Minibinder variants against a putative type III secreted effector protein

The target is a putative type III secreted effector protein from Enterobacterales.

Target sequence: MLEILETLPLIAIISVTPESNTVRFKLDDILGMAKDYNHSACIGLSLLDKNGIPDKALQHITLLLASREETKDYALQLHEERWWLWLRCNAESKTEELSILLEQLLALSRYIISQVSVITSLDRQAIGKVVI

Starting binder sequence: NKDFYYDLNGEPQEEPYLDFSDEEVDKAFQEAKKIFAPNGDLEELIKILERRIEITKELEKEMPGIDPLQLKALRNLLEKAKSQ

Backbone model:
Amino acid sequence: MLEILETLPLIAIISVTPESNTVRFKLDDILGMAKDYNHSACIGLSLLDKNGIPDKALQHITLLLASREETKDYALQLHEERWWLWLRCNAESKTEELSILLEQLLALSRYIISQVSVITSLDRQAIGKVVI
Amino acid sequence: NKDFYYDLNGEPQEEPYLDFSDEEVDKAFQEAKKIFAPNGDLEELIKILERRIEITKELEKEMPGIDPLQLKALRNLLEKAKSQ
Repeated sequence: MLEILETLPLIAIISVTPESNTVRFKLDDILGMAKDYNHSACIGLSLLDKNGIPDKALQHITLLLASREETKDYALQLHEERWWLWLRCNAESKTEELSILLEQLLALSRYIISQVSVITSLDRQAIGKVVI
Repeated sequence: NKDFYYDLNGEPQEEPYLDFSDEEVDKAFQEAKKIFAPNGDLEELIKILERRIEITKELEKEMPGIDPLQLKALRNLLEKAKSQ
């Protein structure tokens, strides 16, 4: 999987750590990381700092990801002082399949950031709506 | 009361404790029910949740720490479904 990432037009490789089968990259200016395992892989995007998701928003988003078929392979993780959205996938994914998965990962990441902003505004009783 | 949490490198990390409120679990359960049990028969939804829990547990063996909250979320949804 990792070798295919550098062939994708929206991916800019930042670093490669062969010892841990890890690549750090940018996808459309968002920091990302991908790691190969034996039969699976994970690809993640850094969304928000650790204090950027209130508990109510975190509950809502985690339950949403777990409850829907299209998001069953996604998870939120606190890593390096930031919230990351991880996609778990097959390590043997082809280039075309990986391109589709990355588009979906990016779209879901932007959706989550938008939803966190909305929920945060409502939770804090902020006046007026905030558009991300 | 803090849960143990490990990052992708196997290093321990501090994670905020997260309890899922009954309100948020019920909202997510009603949405899942619309998708997987539109006729009100929860048997298929329960099977899906149980399968996802088992898959998540197997993935944790290969990718430790990547899914610290999702297993807890799935267990809360399953408990809700079984209590109906």

Every structure and binding effect described here is computed, not measured.

Trial 1. The starting binder serves as the template and receives Arg52Gln in helix 2. Arg52 forms a salt bridge with target Glu69, hydrogen-bonds to the Ala66 backbone and rests against Lys72. The variant is predicted to bind much worse and is set aside. It cannot be placed reliably on the target, but the shorter, neutral glutamine probably lacks the reach and charge to maintain those links.

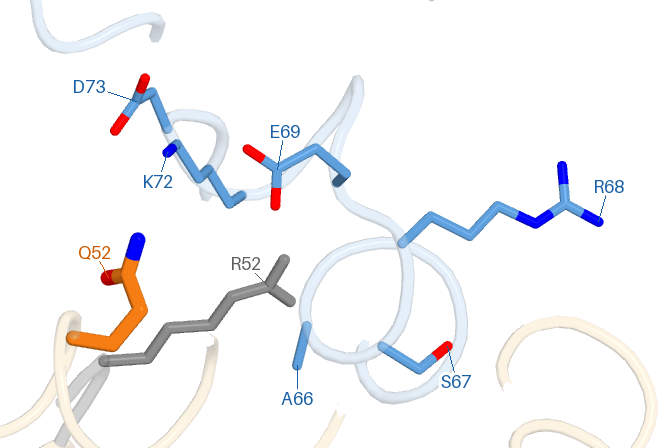
Arg52Gln laid onto the template's pose near target Ala66, Glu69 and Lys72, with the old side chain gray, the new one orange and target residues blue. Only one of the repeated predictions is pictured each time, with dashes for its possible hydrogen bonds; the text goes by what most predictions agree on, which may be fewer bonds.

Trial 2. Arg52Asn comes with Met63Ile and Gln70Asn. Arg52 holds target Ala66 and Glu69, loop residue Met63 lies against target Tyr37, Cys42 and Arg88, and Gln70 in helix 3 hydrogen-bonds to target Arg88 and the Lys72 backbone. A much weaker binder is expected, so the template stays. No dependable arrangement emerges. Losing the arginine could suffice, given trial 1, which leaves the other edits' effects unknown.

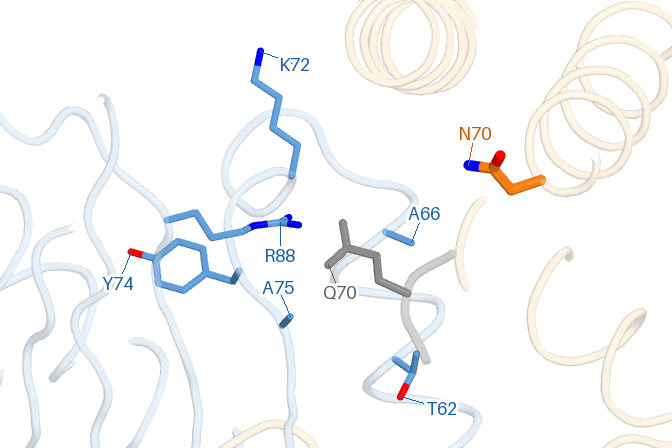
Gln70Asn laid onto the template's pose, near target Lys72, Tyr74 and Arg88.

Trial 3. Leu18His changes a loop leucine that nestles against target Asp55, Leu58 and Gln59. This design is predicted to bind far worse and is dropped. The binder shifts, and His18 only grazes target Asp55 and Gln59. The polar ring likely substitutes poorly for leucine's hydrophobic contact with target Leu58.

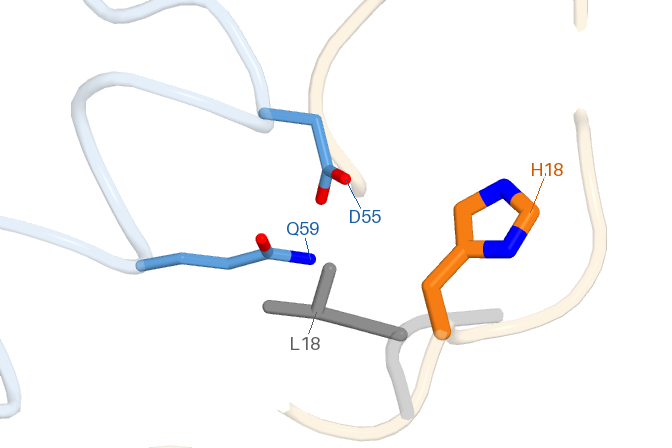
Leu18His beside target Asp55 and Gln59, with the old binder laid onto the new pose.

Trial 4. Asp67Tyr replaces a helix 3 aspartate that forms a salt bridge with target Arg88. The result is expected to be a much stronger binder and becomes the template. Tyr67 sits against target Ala75, while binder Glu62 gains contact with target Ser40 and binder Leu69 leaves target Leu58. Covering a small hydrophobic patch with a ring may be worth more here than the charge pair.

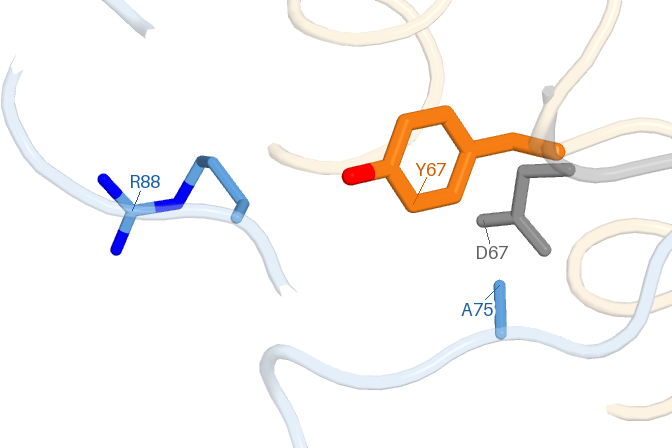
Asp67Tyr with target Ala75 and Arg88.

Trial 5. Ala28Gly removes a helix 1 methyl group that touches target Leu63. The variant is predicted to bind about as well, and the template is unchanged. Gly28 hardly reaches the target and binder Val25 loses target Leu63, but binder Glu31 now meets target Leu64, Ser67 and Arg68. These gains and losses may cancel.

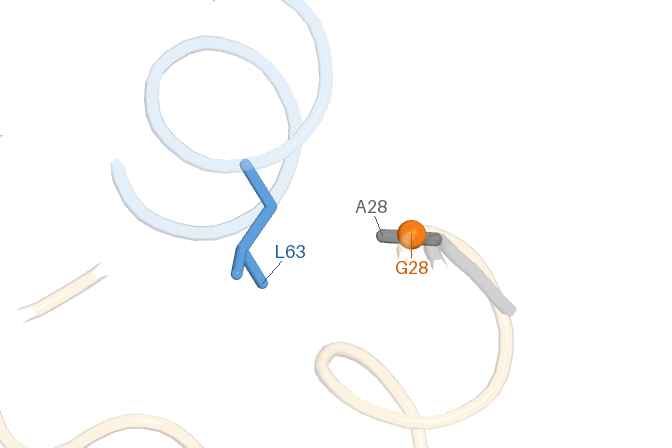
Ala28Gly next to target Leu63.

Trial 6. The edits are Arg52Gln, Ile66Leu and Gln70Asn. In this template Arg52 links to target Ala66 and Glu69, Ile66 in helix 3 contacts target Cys42 and Trp86, and Gln70 touches target Ala66 and hydrogen-bonds to the Tyr74 backbone. The combination is predicted to bind much worse and is not kept. Leu66 retains both partners and Asn70 retains the hydrogen bond, but Gln52 merely brushes target Ala66. The missing arginine links are a plausible cause, though the other edits may contribute.

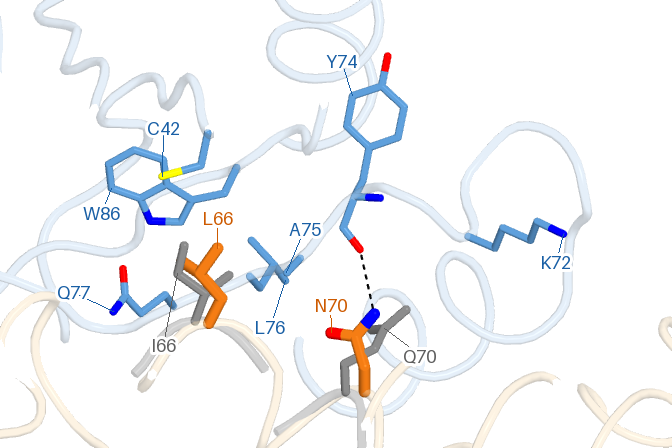
Gln70Asn and Ile66Leu among target Cys42, Tyr74, Ala75 and Trp86.

Trial 7. Glu62Tyr, Met63Gln and Ile66Trp span the turn from helix 2 into helix 3. Glu62 hydrogen-bonds to target Ser40 and the backbone from Asn38 to Ser40. Met63 covers target Tyr37, Ser40, Cys42 and Arg88, and Ile66 meets target Cys42 and Trp86. Expected to be a far weaker binder, this variant is discarded. Tyr62 makes no lasting contact, Gln63 keeps only target Tyr37, and Trp66 only target Trp86. Losing both hydrogen bonds and packing probably loosens the whole patch, and no single edit can be blamed.

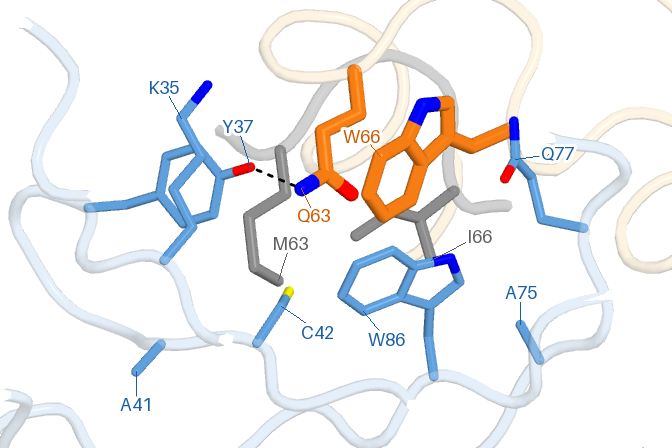
Ile66Trp and Met63Gln with target Tyr37, Cys42 and Trp86.

Trial 8. Met63Trp enlarges the loop residue facing target Tyr37, Ser40, Cys42 and Arg88. Predicted binding is essentially unchanged, and methionine stays. Trp63 spreads over the target strands, adding Lys35, Asp36, Ala41 and a hydrogen bond to Ser40, but leaving Arg88. Binder Glu62 loses its bonds to the target's His39 and Ser40 backbone, which may offset the broader contact.

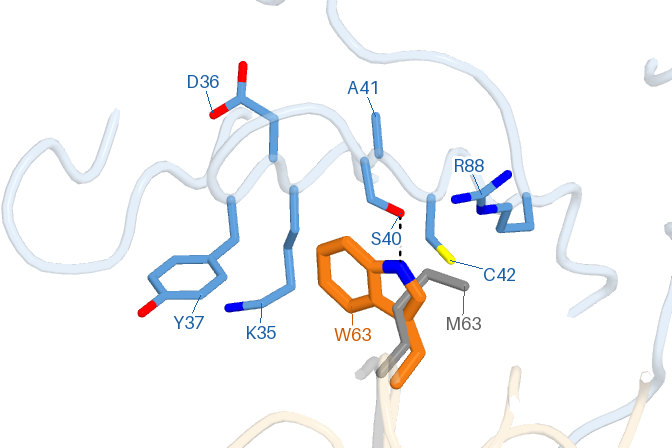
Met63Trp with target Lys35, Tyr37, Ser40 and Cys42.

Trial 9. Ala73Lys alters a helix 3 alanine that lies against target Thr62 and Leu63. The design is predicted to bind much worse, and the template stands. The model finds no trustworthy placement for it. A long, charged side chain probably cannot fit where the two helices approach so closely.

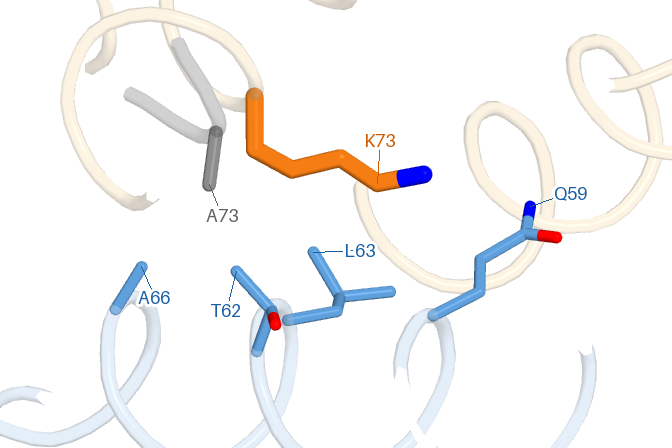
Ala73Lys with target Gln59, Thr62, Leu63 and Ala66.

Trial 10. Ala28Gly joins Leu59Tyr and Met63Tyr. Ala28 touches target Leu63, Leu59 in helix 2 leans on target Arg88, and Met63 covers target Tyr37, Ser40, Cys42 and Arg88. This variant is expected to be a stronger binder, and all three edits enter the template. Tyr59 keeps target Arg88 and adds a hydrogen bond to Asp73. Tyr63 lies across target Lys35, Tyr37, Ala41 and Cys42, hydrogen-bonding to Ser40 and Ala41. Near Gly28, binder Glu31 gains a salt bridge with target Arg68, while binder Glu62 again loses bonds to the target backbone. The new polar links may explain the gain, but no edit can be credited individually.

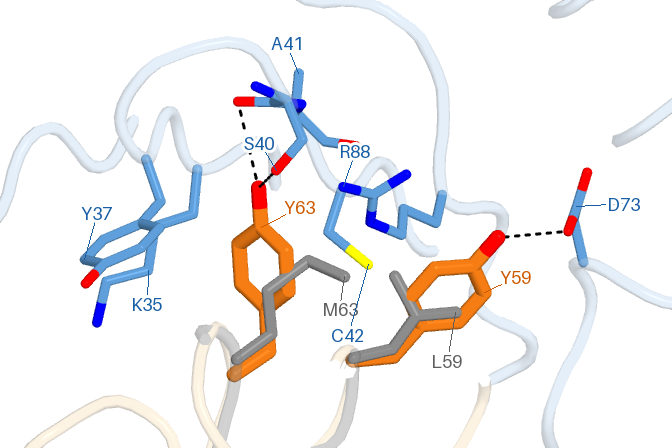
Met63Tyr and Leu59Tyr with target Tyr37, Ser40, Ala41, Asp73 and Arg88.

Trial 11. Ser21Asp, Lys27Ile and Tyr63Ala are made together. Loop residue Ser21 hydrogen-bonds to target Gln59, Lys27 in helix 1 skims target His60, and Tyr63 covers the target strands around Ser40. The variant is predicted to bind neither better nor worse and is not carried forward. Ala63 keeps only target Tyr37, and Ile27 remains peripheral. However, binder Asp21 and Glu23 both gain salt bridges with target Lys56, and binder Glu62 recovers its bond to target His39. Either these compensate, or the tyrosine contributes less than its contacts suggest.

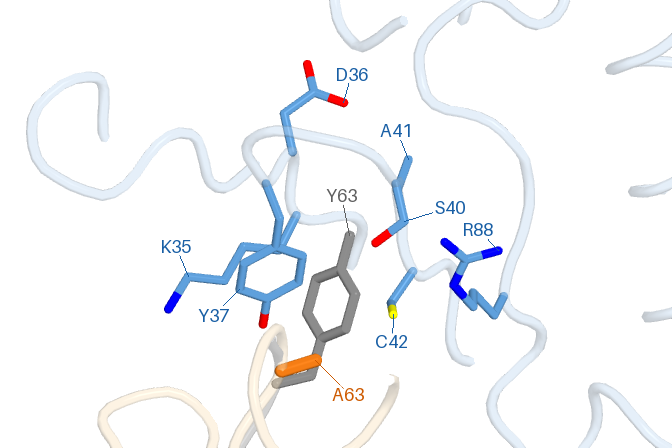
Tyr63Ala with target Lys35, Tyr37, Ser40 and Cys42.

Trial 12. This trial combines Phe20Ile, Tyr59Glu and Tyr63Phe. Loop residue Phe20 rests on target Gln59, Thr62 and Leu63, Tyr59 bonds to target Asp73, and Tyr63 bonds to target Ser40 and Ala41. A weaker binder is expected, and the template is retained. Ile20 reaches only target Leu63, Glu59 touches target Arg88 but loses Asp73, and Phe63 keeps broad contact without the hydrogen bonds. Reduced packing and the missing hydroxyls could each play a part.

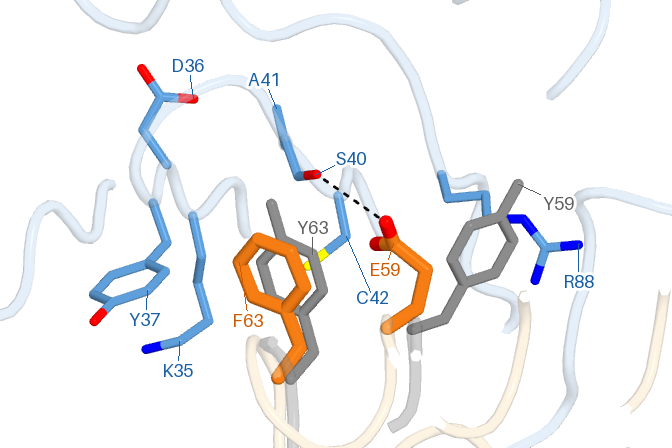
Tyr63Phe and Tyr59Glu with target Tyr37, Ser40, Ala41 and Arg88.

Trial 13. Gln13Ile changes a strand 2 residue that has no persistent target contact. The design is expected to be an equally strong binder, and the edit is left out. Ile13 also finds no steady partner, which likely explains the indifference.

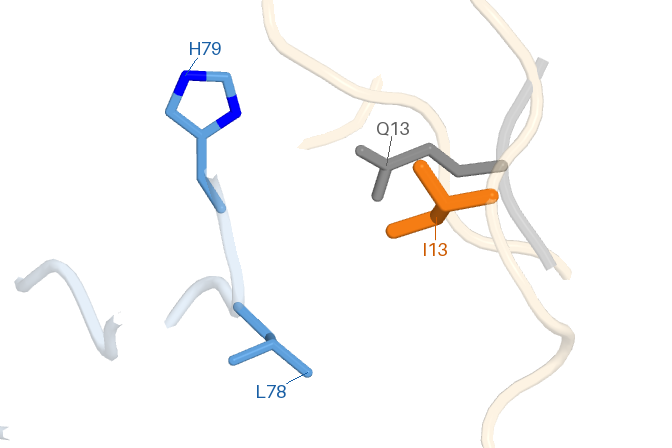
Gln13Ile with target Leu78 and His79.

Trial 14. Ile66Leu is now made alone, at the residue touching target Cys42 and Trp86. It is predicted to bind much worse, so isoleucine stays. Leu66 touches the same pair. Elsewhere, binder Tyr67 gains a bond to the target Asp73 backbone, binder Glu24 loses its bond to target His60, and binder Glu31 loses packing against target Ser67 and Arg68. The local contacts do not explain so large a drop, although different branching might subtly reseat the binder.

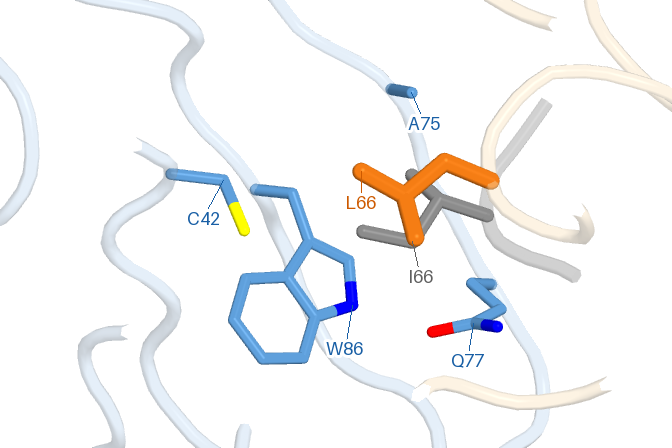
Ile66Leu with target Cys42, Ala75, Gln77 and Trp86.

Trial 15. Glu62Leu accompanies Gly65Leu and Ala73Met. Glu62 touches target Tyr37, hydrogen-bonds to Ser40 and pairs with Arg88. The backbone of loop residue Gly65 bonds to target Gln77, and Ala73 faces target Thr62 and Leu63. The variant is expected to be a far weaker binder and is rejected. Its position on the target is uncertain. Crowding at position 73 would agree with trial 9, but lost polar links or a strained loop are also plausible.

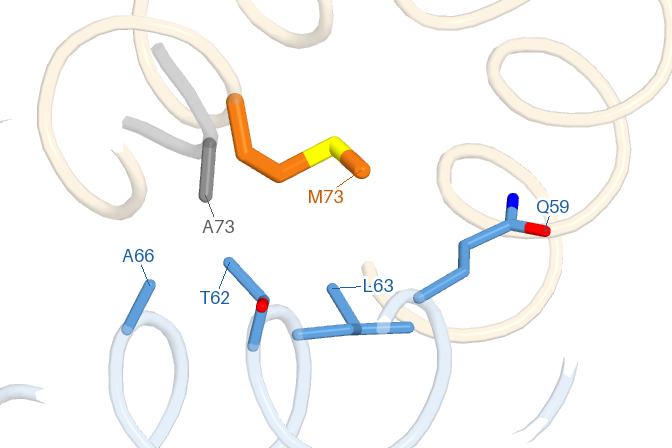
Ala73Met with target Gln59, Thr62, Leu63 and Ala66.

Trial 16. Asn9Leu replaces a loop asparagine with no stable partner on the target. The variant is predicted to bind much as before, and the template holds. Leu9 likewise makes no lasting contact, so this side chain probably matters little to the interface.

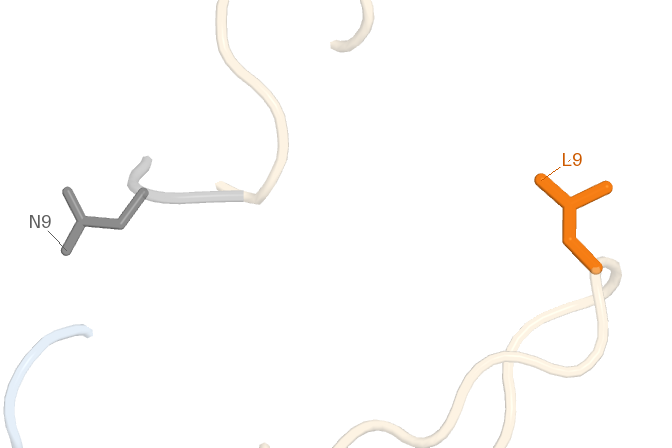
Asn9Leu with the old binder laid onto the new pose and no target residue near enough to draw.

The best design is the template from trial 10, carrying Ala28Gly, Leu59Tyr, Met63Tyr and Asp67Tyr. It is predicted to bind far better than the starting binder, and its interface is modelled with confidence.

Final binder sequence: NKDFYYDLNGEPQEEPYLDFSDEEVDKGFQEAKKIFAPNGDLEELIKILERRIEITKEYEKEYPGIYPLQLKALRNLLEKAKSQ

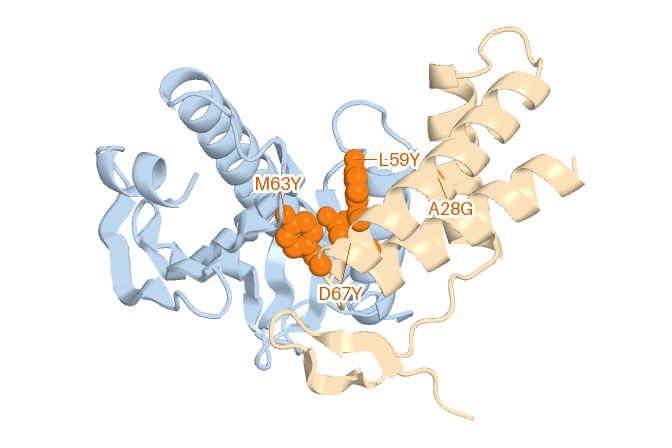
The final complex, with the target pale blue, the binder pale orange and side chains that differ from the start as orange spheres.

Along the target's helical face, the predictions favor a hydrophobic leucine at binder position 18, a small alanine at 73, and an arginine at 52 that reaches target Glu69. On the target's strands, they favor isoleucine at binder position 66 and tyrosine over aspartate at 67, the clearest single gain. Combined edits lend weaker support to binder Phe20, Glu62 and hydrogen-bonding tyrosines at 59 and 63, although 63 accepts varied side chains. Positions 9, 13 and 28 tolerate the edits tried. The predictions argue against shortening and neutralizing Arg52, putting a polar ring at 18, placing a long side chain at 73, or treating leucine as interchangeable with Ile66.